The starting design was a nanobody (VHH) that sat against a partly helical patch of a GIY-YIG nuclease family protein from Alphaproteobacteria. All structures and outcomes here were computed, so every verdict on binding is a prediction, not a measurement.

Target sequence: MTMEKSRRKELVRDFKKREALPGIFAVRCLATGEVWIGPSRNLEAQQNSIWFQLRLGNHRVTAMQAAWNAHGEENLVYEIVERMEDADMTPYLLQSLLKERLAFWRKELSAGLAVG

Starting nanobody: EVQLVESGGGLVQPGRSLTLSCAASGFISSSNVMGWYRQAPGKQRELVAAMRNDRTAFADSVKGRFTISRDNAKNSIYLQMNSLRPEDTALYYCAILKSSGGPVIDEDGFEYWGQGTQVTVSS

Computed backbone of the complex, before any changes:
């Protein structure tokens, strides 16, 4: 494998790694003002997972599912609350940080939990 | 325990239709989440379509062109793909999540996974 080919693969992997940053997200119902927050290991992909569950009537958080059913998809918005820019932490440290930041934002926003 | 076997893939021309089948062994319920994923060369795996009970959900890229259904008597799930485009070329996987409320998108959350069937859309 040539130096240029190896470096290009490394750069592509690093770019994808940055886009999959973990953090804290929120789902907000515009019609009611309700807010649910949760941690994510991949903030970019998290909305699709939640929206598929809501469309299927299968979301674990019953209040969020009820808001979706009552007010529709266009009245729920997905927001990134905090992005963990230092994504090279060990899995244990990342899990601990996400738990701490989730607890902080839950108080700051008076929010329910979005995921288990 | 459930095992999944996909079939029905092939080479088709743009604009044509194809039906994928997923035969399941073992017990599955209408309340389980059943879905189809695809992975194109050089891209991440993406959820294409899913169903649970009488509800269905689709990725924006296939909405209006694909439908999903099940046949309880045959313990099978189907993906009907209409108006196929070269961008639909991918390896298609069937997946079932039996736990209520679990993630549909996250591969780590799937309980059962098929081997995949190739769909190639080319002129």
């Amino acid at each position: 494998m040539t130096m240029e080919k190896s470096r290009r693969k490394e750069l592509v992997r690093d770019f994808k790694k940055r886009e999959a940053l973990p953090g804290i997200f929120a789902v907000r119902c515009l019609a009611t003002g309700e807010v649910w927050i949760g941690p994510s290991r991949n903030l970019e992909a998290q909305q699709n997972s939640i929206w598929f569950q809501l469309r299927l009537g299968n979301h674990r958080v019953t209040a969020m599912q009820a808001a979706w059913n009552a007010h529709g998809e266009e009245n729920l918005v997905y927001e990134i609350v905090e992005r963990m820019e230092d994504a090279d932490m060990t899995p244990y440290l990342l899990q601990s940080l996400l738990k701490e930041r989730l607890a902080f934002w839950r108080k700051e926003l008076s929010a329910g939990l979005a995921v288990g | 325990e459930v095992q999944l076997v996909e079939s029905g893939g092939g080479l088709v021309q743009p604009g044509r239709s194809l039906t994928l089948s997923c035969a399941a062994s073992g017990f599955i319920s209408s309340s389980n989440v059943m879905g189809w994923y695809r992975q194109a060369p050089g891209k991440q795996r993406e959820l294409v379509a899913a169903m649970r009970n009488d509800r269905t959900a689709f990725a924006d890229s296939v909405k209006g062109r694909f439908t999903i259904s099940r046949d309880n008597a045959k313990n099978s799930i189907y993906l009907q793909m209409n108006s196929l485009r070269p961008e639909d070329t991918a390896l298609y996987y069937c997946a079932i999540l039996k736990s209520s409320g679990g993630p549909v998108i996250d591969e780590d959350g799937f309980e059962y996974w098929g081997q995949g069937t190739q769909v190639t859309v080319s002129s």

Numbering runs sequentially along each chain, with no antibody scheme. The binder's CDR2 covered the end of a target helix and the loop after it: Ala50, Arg52, Arg55 and Ala57 all touched target Leu56, as did Val33 of CDR1. Framework Leu47 and CDR3 Ile105 lay against target Phe52, and the backbone of binder Gly102 hydrogen bonded to target Gln53. Each design was built on and compared with the best one so far, called the baseline.

The first design, R52E in CDR2, underperformed the start in silico. Binder Arg52 had rested on target Leu56 and Asn58, hydrogen bonding to Asn58 and the Gly57 backbone. Glutamate is shorter and cannot donate those bonds, which may be why the variant had no reliable placement on the target.

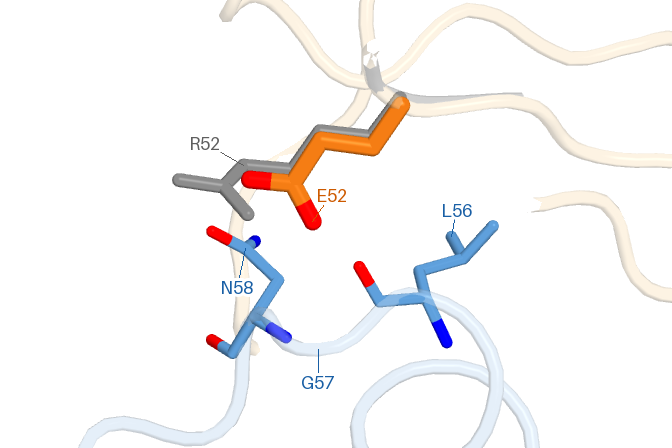
R52E overlaid on the baseline pose, with the old side chain in gray, the new one in orange and target Leu56, Gly57 and Asn58 in blue. Only one of the repeated predictions is pictured each time, with dashes for its possible hydrogen bonds; the discussion ignores those that don't recur across predictions.

R52F/I105V also underperformed, and its binding mode was uncertain. Phenylalanine kept bulk at binder position 52 but could not replace arginine's hydrogen bonds, while valine shortened the CDR3 side chain that had touched target Ser49 and Phe52. Either loss could have mattered.

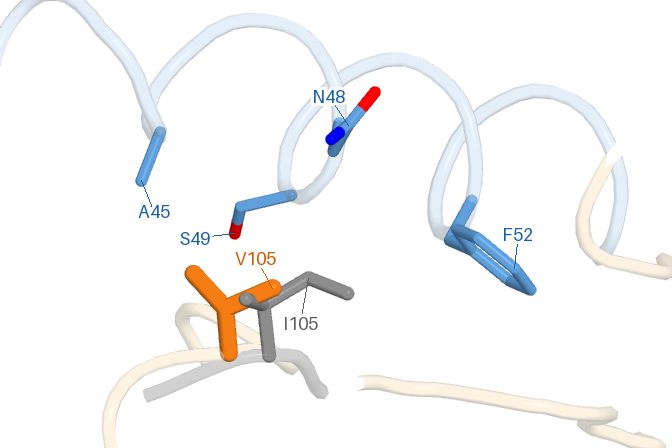
I105V superimposed on the baseline pose, near target Asn48, Ser49 and Phe52.

With R52A/F58L/V104S, the nanobody underperformed the start in silico. Binder Phe58 in CDR2 and Val104 in CDR3 had only grazed the target, so removing the well-connected Arg52 side chain was the natural suspect. The changes came together, though, and left no dependable pose to inspect.

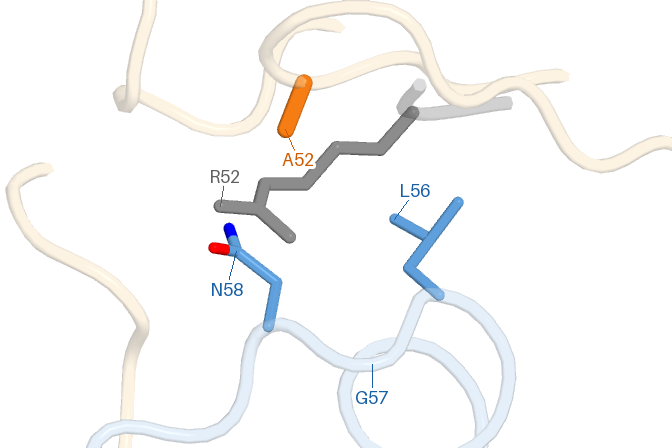
R52A beside target Leu56, Gly57 and Asn58.

The CDR3 pair P103N/I105T outperformed the start in silico and became the baseline. Binder Pro103 had hardly reached target Ser49 and Gln53, whereas Asn103 hydrogen bonded to Ser49 and lay against Gln53. Thr105 gave up isoleucine's contact with target Phe52 but stayed against Ser49 and added a hydrogen bond to it. Elsewhere, binder Val104 gained contact with target Phe52, and binder Arg55 with the target's own Arg55. Polar side chains seemed to suit the serine hydroxyl on this helix better than purely hydrocarbon ones.

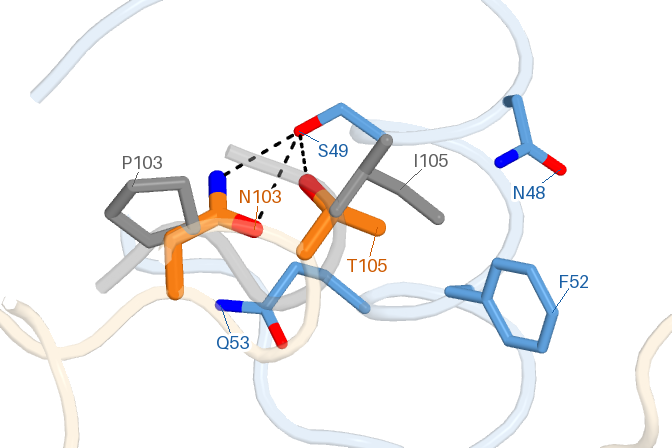
P103N and I105T with target Asn48, Ser49, Phe52 and Gln53.

A50M/A57E/N103Y underperformed the new baseline by a wide margin. Binder Ala50 had touched target Leu56, and Ala57 had nestled against target Phe52, Arg55 and Leu56. Longer side chains may not have fitted there, even a glutamate that might have paired with the arginine. Tyrosine also replaced the asparagine that bonded to target Ser49. No convincing complex emerged to separate these effects.

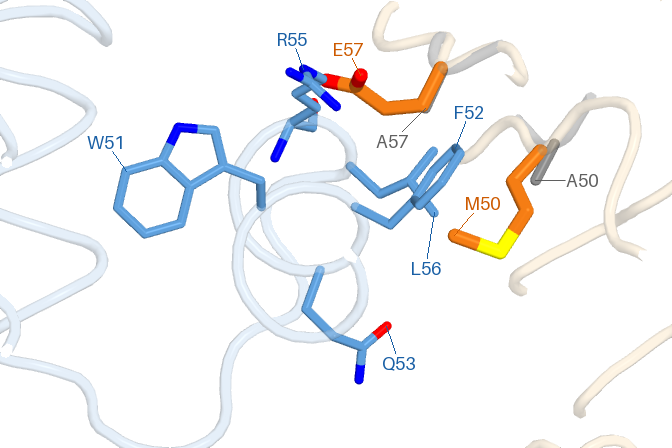
A50M and A57E laid over the baseline pose, with target Phe52, Arg55 and Leu56 among the residues drawn.

On its own, R55W in CDR2 underperformed badly in silico. Binder Arg55 had stretched along target Arg55, Leu56 and Gly57 and hydrogen bonded to Asn69. The variant could not be placed with confidence, plausibly because a rigid indole cannot mimic a flexible chain with a polar tip.

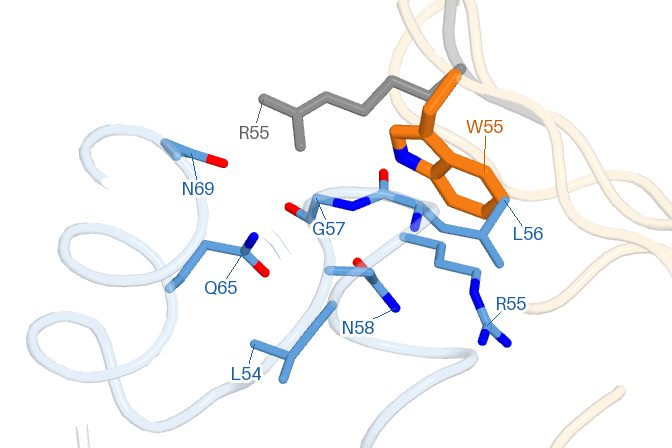
R55W on the baseline pose, near target Arg55, Leu56, Gly57 and Asn69.

Next came F58Y/N103P, which underperformed the baseline. Binder Tyr58 stayed at the fringe of the interface, as phenylalanine had. Returning to proline at 103 removed the hydrogen bond to target Ser49 and loosened the contact with Gln53. The pose shifted and binder Gly101 gained a backbone-to-backbone bond with target Asn58, apparently too little to compensate.

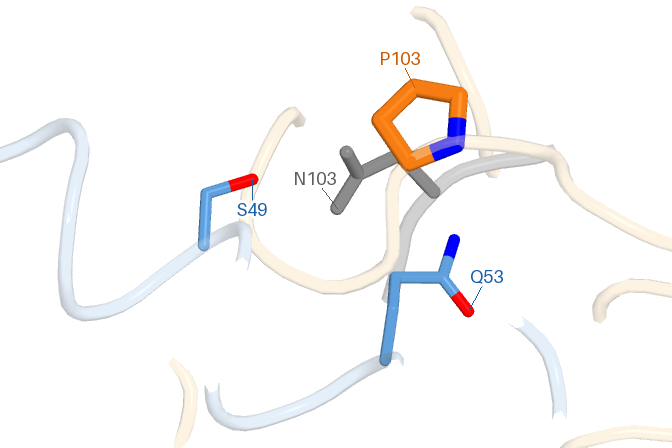
N103P next to target Ser49 and Gln53.

R55S/F58V/N103G underperformed heavily in silico, with no trustworthy pose. Serine was probably too short to span binder Arg55's contacts and reach target Asn69, and glycine at 103 had no side chain to offer target Ser49. Binder Phe58 had only brushed target Phe52, although a cost from the valine could not be excluded.

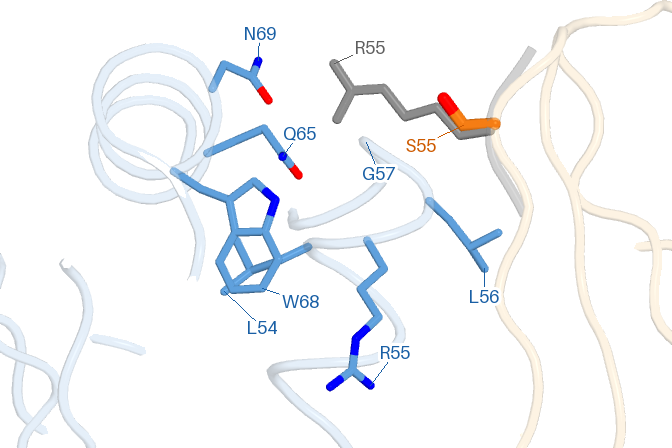
R55S overlaid on the baseline pose, with target Arg55, Leu56, Gly57 and Asn69 nearby.

A57S/L97W/N103G likewise underperformed by a large margin. It put a hydroxyl where binder Ala57 had met a largely nonpolar surface, placed a bulky ring at a CDR3 position that had skimmed target Asn58, and removed the Asn103 bond to target Ser49. Any of these could have contributed, and the way the variant sat was unresolved.

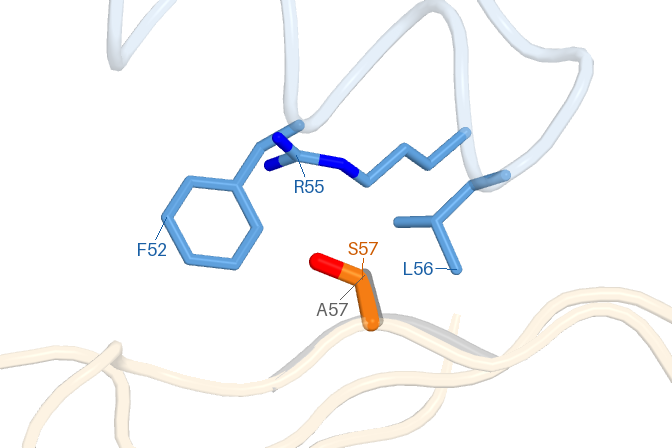
A57S superimposed on the baseline pose, against target Phe52, Arg55 and Leu56.

The design carrying V33Q/G102H underperformed in silico. In CDR1, Gln33 turned valine's simple contact with target Asn58 into a hydrogen bond and also touched Leu56. In CDR3, however, His102 lost glycine's backbone bond to target Gln53 and found no lasting partner. Binder Val104 came away from target Phe52 and Gln53, and the two Arg55 residues parted. The disturbance to CDR3 probably outweighed any gain in CDR1.

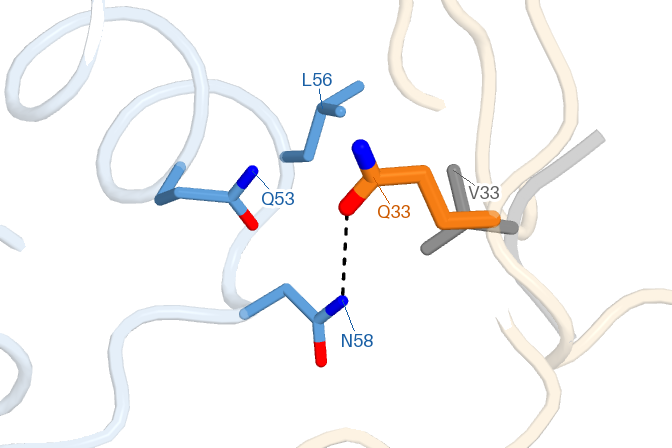
V33Q with target Gln53, Leu56 and Asn58.

The single change N103S underperformed the baseline. Serine kept the hydrogen bond to target Ser49 but lost asparagine's packing against Gln53. That suggested the bond was only part of the story, and that the longer amide fitted this spot better.

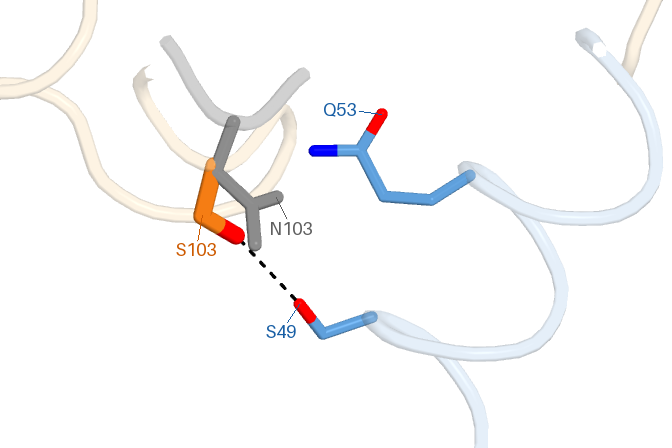
N103S beside target Ser49 and Gln53.

F110Y, in CDR3, outperformed the baseline in silico and was carried forward. Neither ring made a persistent contact with the target. Binder Thr105 picked up a contact with target Phe52, while binder Val33 lost its contact with target Asn58. The added hydroxyl may have influenced the loop's shape, but the contacts did not really explain the gain.

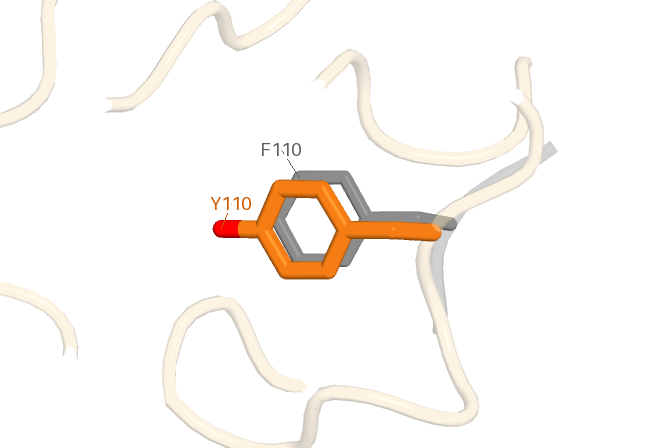
F110Y, with no target residue close enough to be drawn.

Adding M51I/S100V/E107P gave a design that outperformed in silico, and all three changes joined the baseline. The side chains themselves did little at the interface: Ile51 in CDR2 grazed target Leu56 as methionine had, Val100 in CDR3 just reached target Arg60, and Pro107, like the glutamate, held no stable contact. The notable difference was at binder Gly101, whose backbone now hydrogen bonded to target Gln53, Asn58 and Arg60. Valine and proline restrict backbone motion and may have settled CDR3 into a suitable shape, but no single change could be credited.

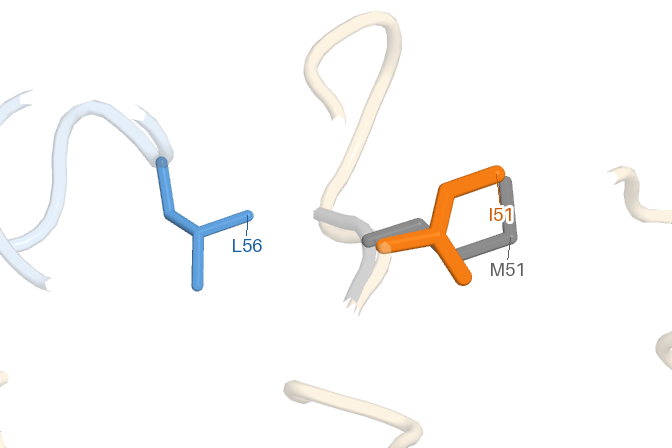
M51I next to target Leu56.

Against that baseline, N53R/T105I underperformed. Binder position 53 in CDR2 made no consistent contact with either side chain. Ile105 still touched target Ser49 and Phe52 but lacked threonine's hydrogen bond, and the Gly101 backbone bonds disappeared, although binder Val33 regained target Asn58. This fitted a useful role for the Thr105 hydroxyl without clearing Arg53 of blame.

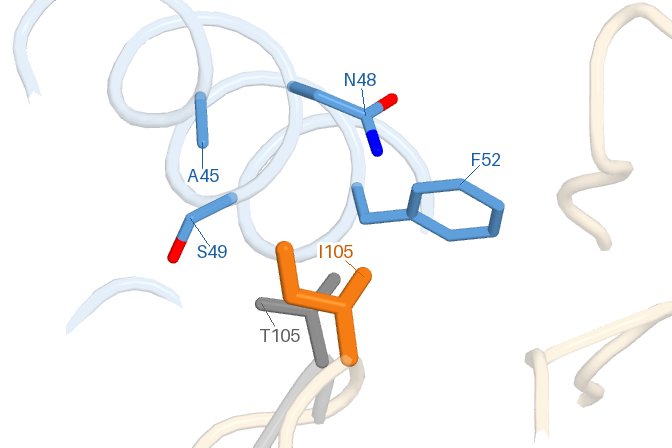
T105I with target Ala45, Asn48, Ser49 and Phe52.

V104W underperformed sharply in silico. By now binder Val104 was tucked among target Phe52, Gln53 and Leu56, with its backbone bonded to Gln53. Tryptophan was likely too big for that space, and no credible pose was found.

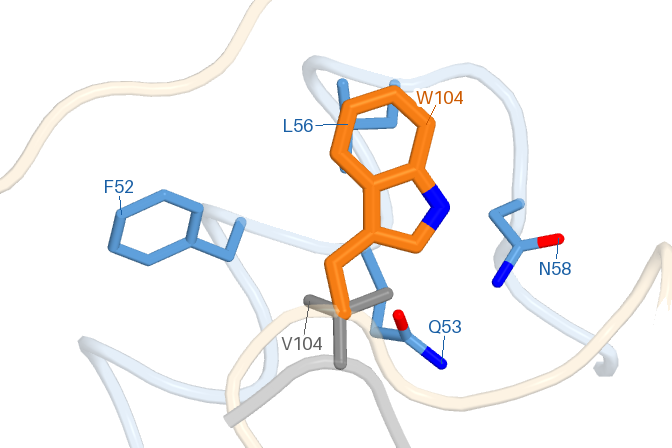
V104W laid over the baseline pose, among target Phe52, Gln53, Leu56 and Asn58.

The pair A57W/G101Q greatly underperformed the baseline and had no well-defined placement. Tryptophan probably crowded target Phe52, Arg55 and Leu56, where alanine had fitted. Glycine can adopt backbone angles that are awkward for other residues, so glutamine may also have disrupted the bonds to target Gln53, Asn58 and Arg60.

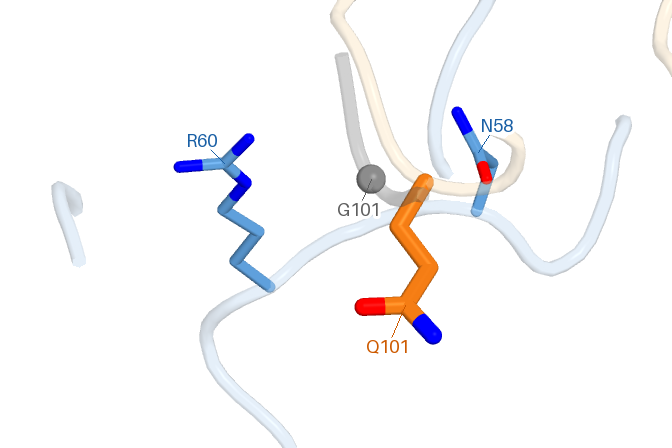
G101Q on the baseline pose, beside target Asn58 and Arg60.

With R52Q alone, the design underperformed severely in silico. In the baseline, binder Arg52 bonded to the backbone of target Leu56 and Gly57 while lying against Leu56 and Asn58. Glutamine can donate hydrogen bonds, yet the variant had no reliable pose, suggesting that arginine's reach or its charged guanidinium group mattered.

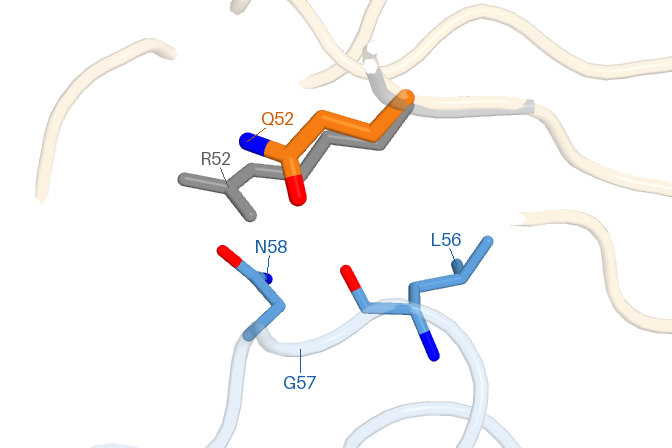
R52Q overlaid on the baseline pose, near target Leu56, Gly57 and Asn58.

A50L/A57N underperformed by a wide margin too. Both CDR2 alanines had sat directly against target Leu56, and both replacements were larger. Crowding was a reasonable explanation, though the modelled complex was too uncertain to confirm it.

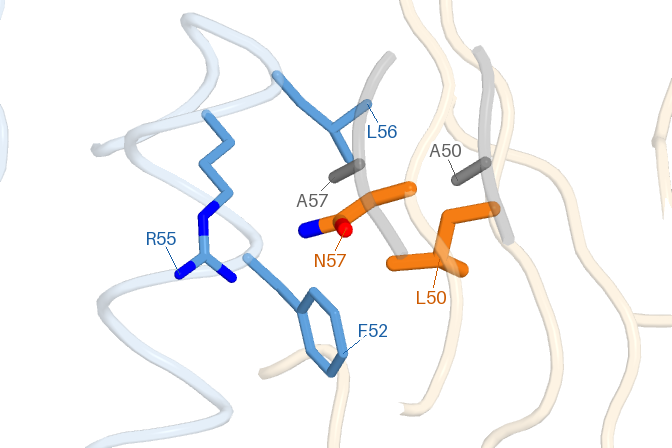
A50L and A57N with target Phe52, Arg55 and Leu56.

A57T underperformed the baseline dramatically in silico. Threonine adds only a methyl and a hydroxyl to alanine, but the nanobody no longer settled convincingly on the target. The spot against target Phe52, Arg55 and Leu56 appeared to have little tolerance for branching, polarity or both.

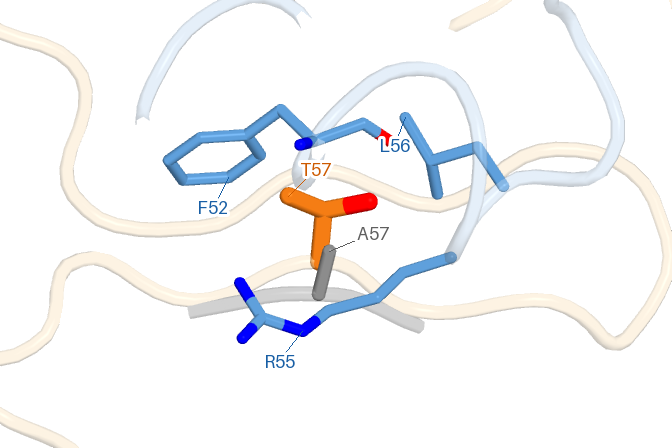
A57T superimposed on the baseline pose, against target Phe52, Arg55 and Leu56.

The best design overall carried M51I/S100V/P103N/I105T/E107P/F110Y. It far outperformed the start in silico, and its interface was predicted with moderate confidence.

Final nanobody: EVQLVESGGGLVQPGRSLTLSCAASGFISSSNVMGWYRQAPGKQRELVAAIRNDRTAFADSVKGRFTISRDNAKNSIYLQMNSLRPEDTALYYCAILKSVGGNVTDPDGYEYWGQGTQVTVSS

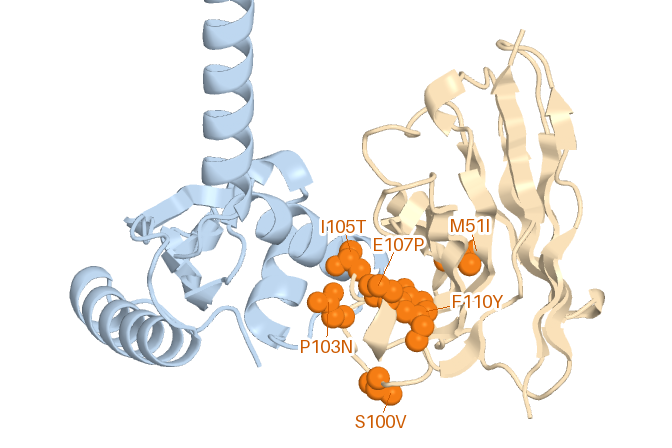
The whole final complex, with the target in pale blue, the binder in pale orange and the side chains that differ from the start as orange spheres.

Taken together, the predictions favored a binder whose CDR2 fitted closely around target Leu56. That meant arginine at binder position 52, bonding to the target backbone where the helix ended, and arginine at 55, reaching target Asn69. It also meant alanine at binder position 57 and probably at 50, which was only changed in combination. Framework Leu47 lay against target Phe52 and framework Lys63 sat near the like charge of target Arg55, but neither was varied.

In CDR3, the predictions favored glycines at 101 and 102, presenting their backbone to the target's Gln53, Asn58 and Arg60 patch, a compact valine at 104, and asparagine at 103 and threonine at 105 as hydrogen-bond partners for target Ser49. Binder Tyr110 and the group of Ile51, Val100 and Pro107 seemed to help indirectly. The changes to avoid, for predicted binding, were replacing either CDR2 arginine, enlarging the alanines, glycines or Val104, and stripping away the polar groups that faced target Ser49.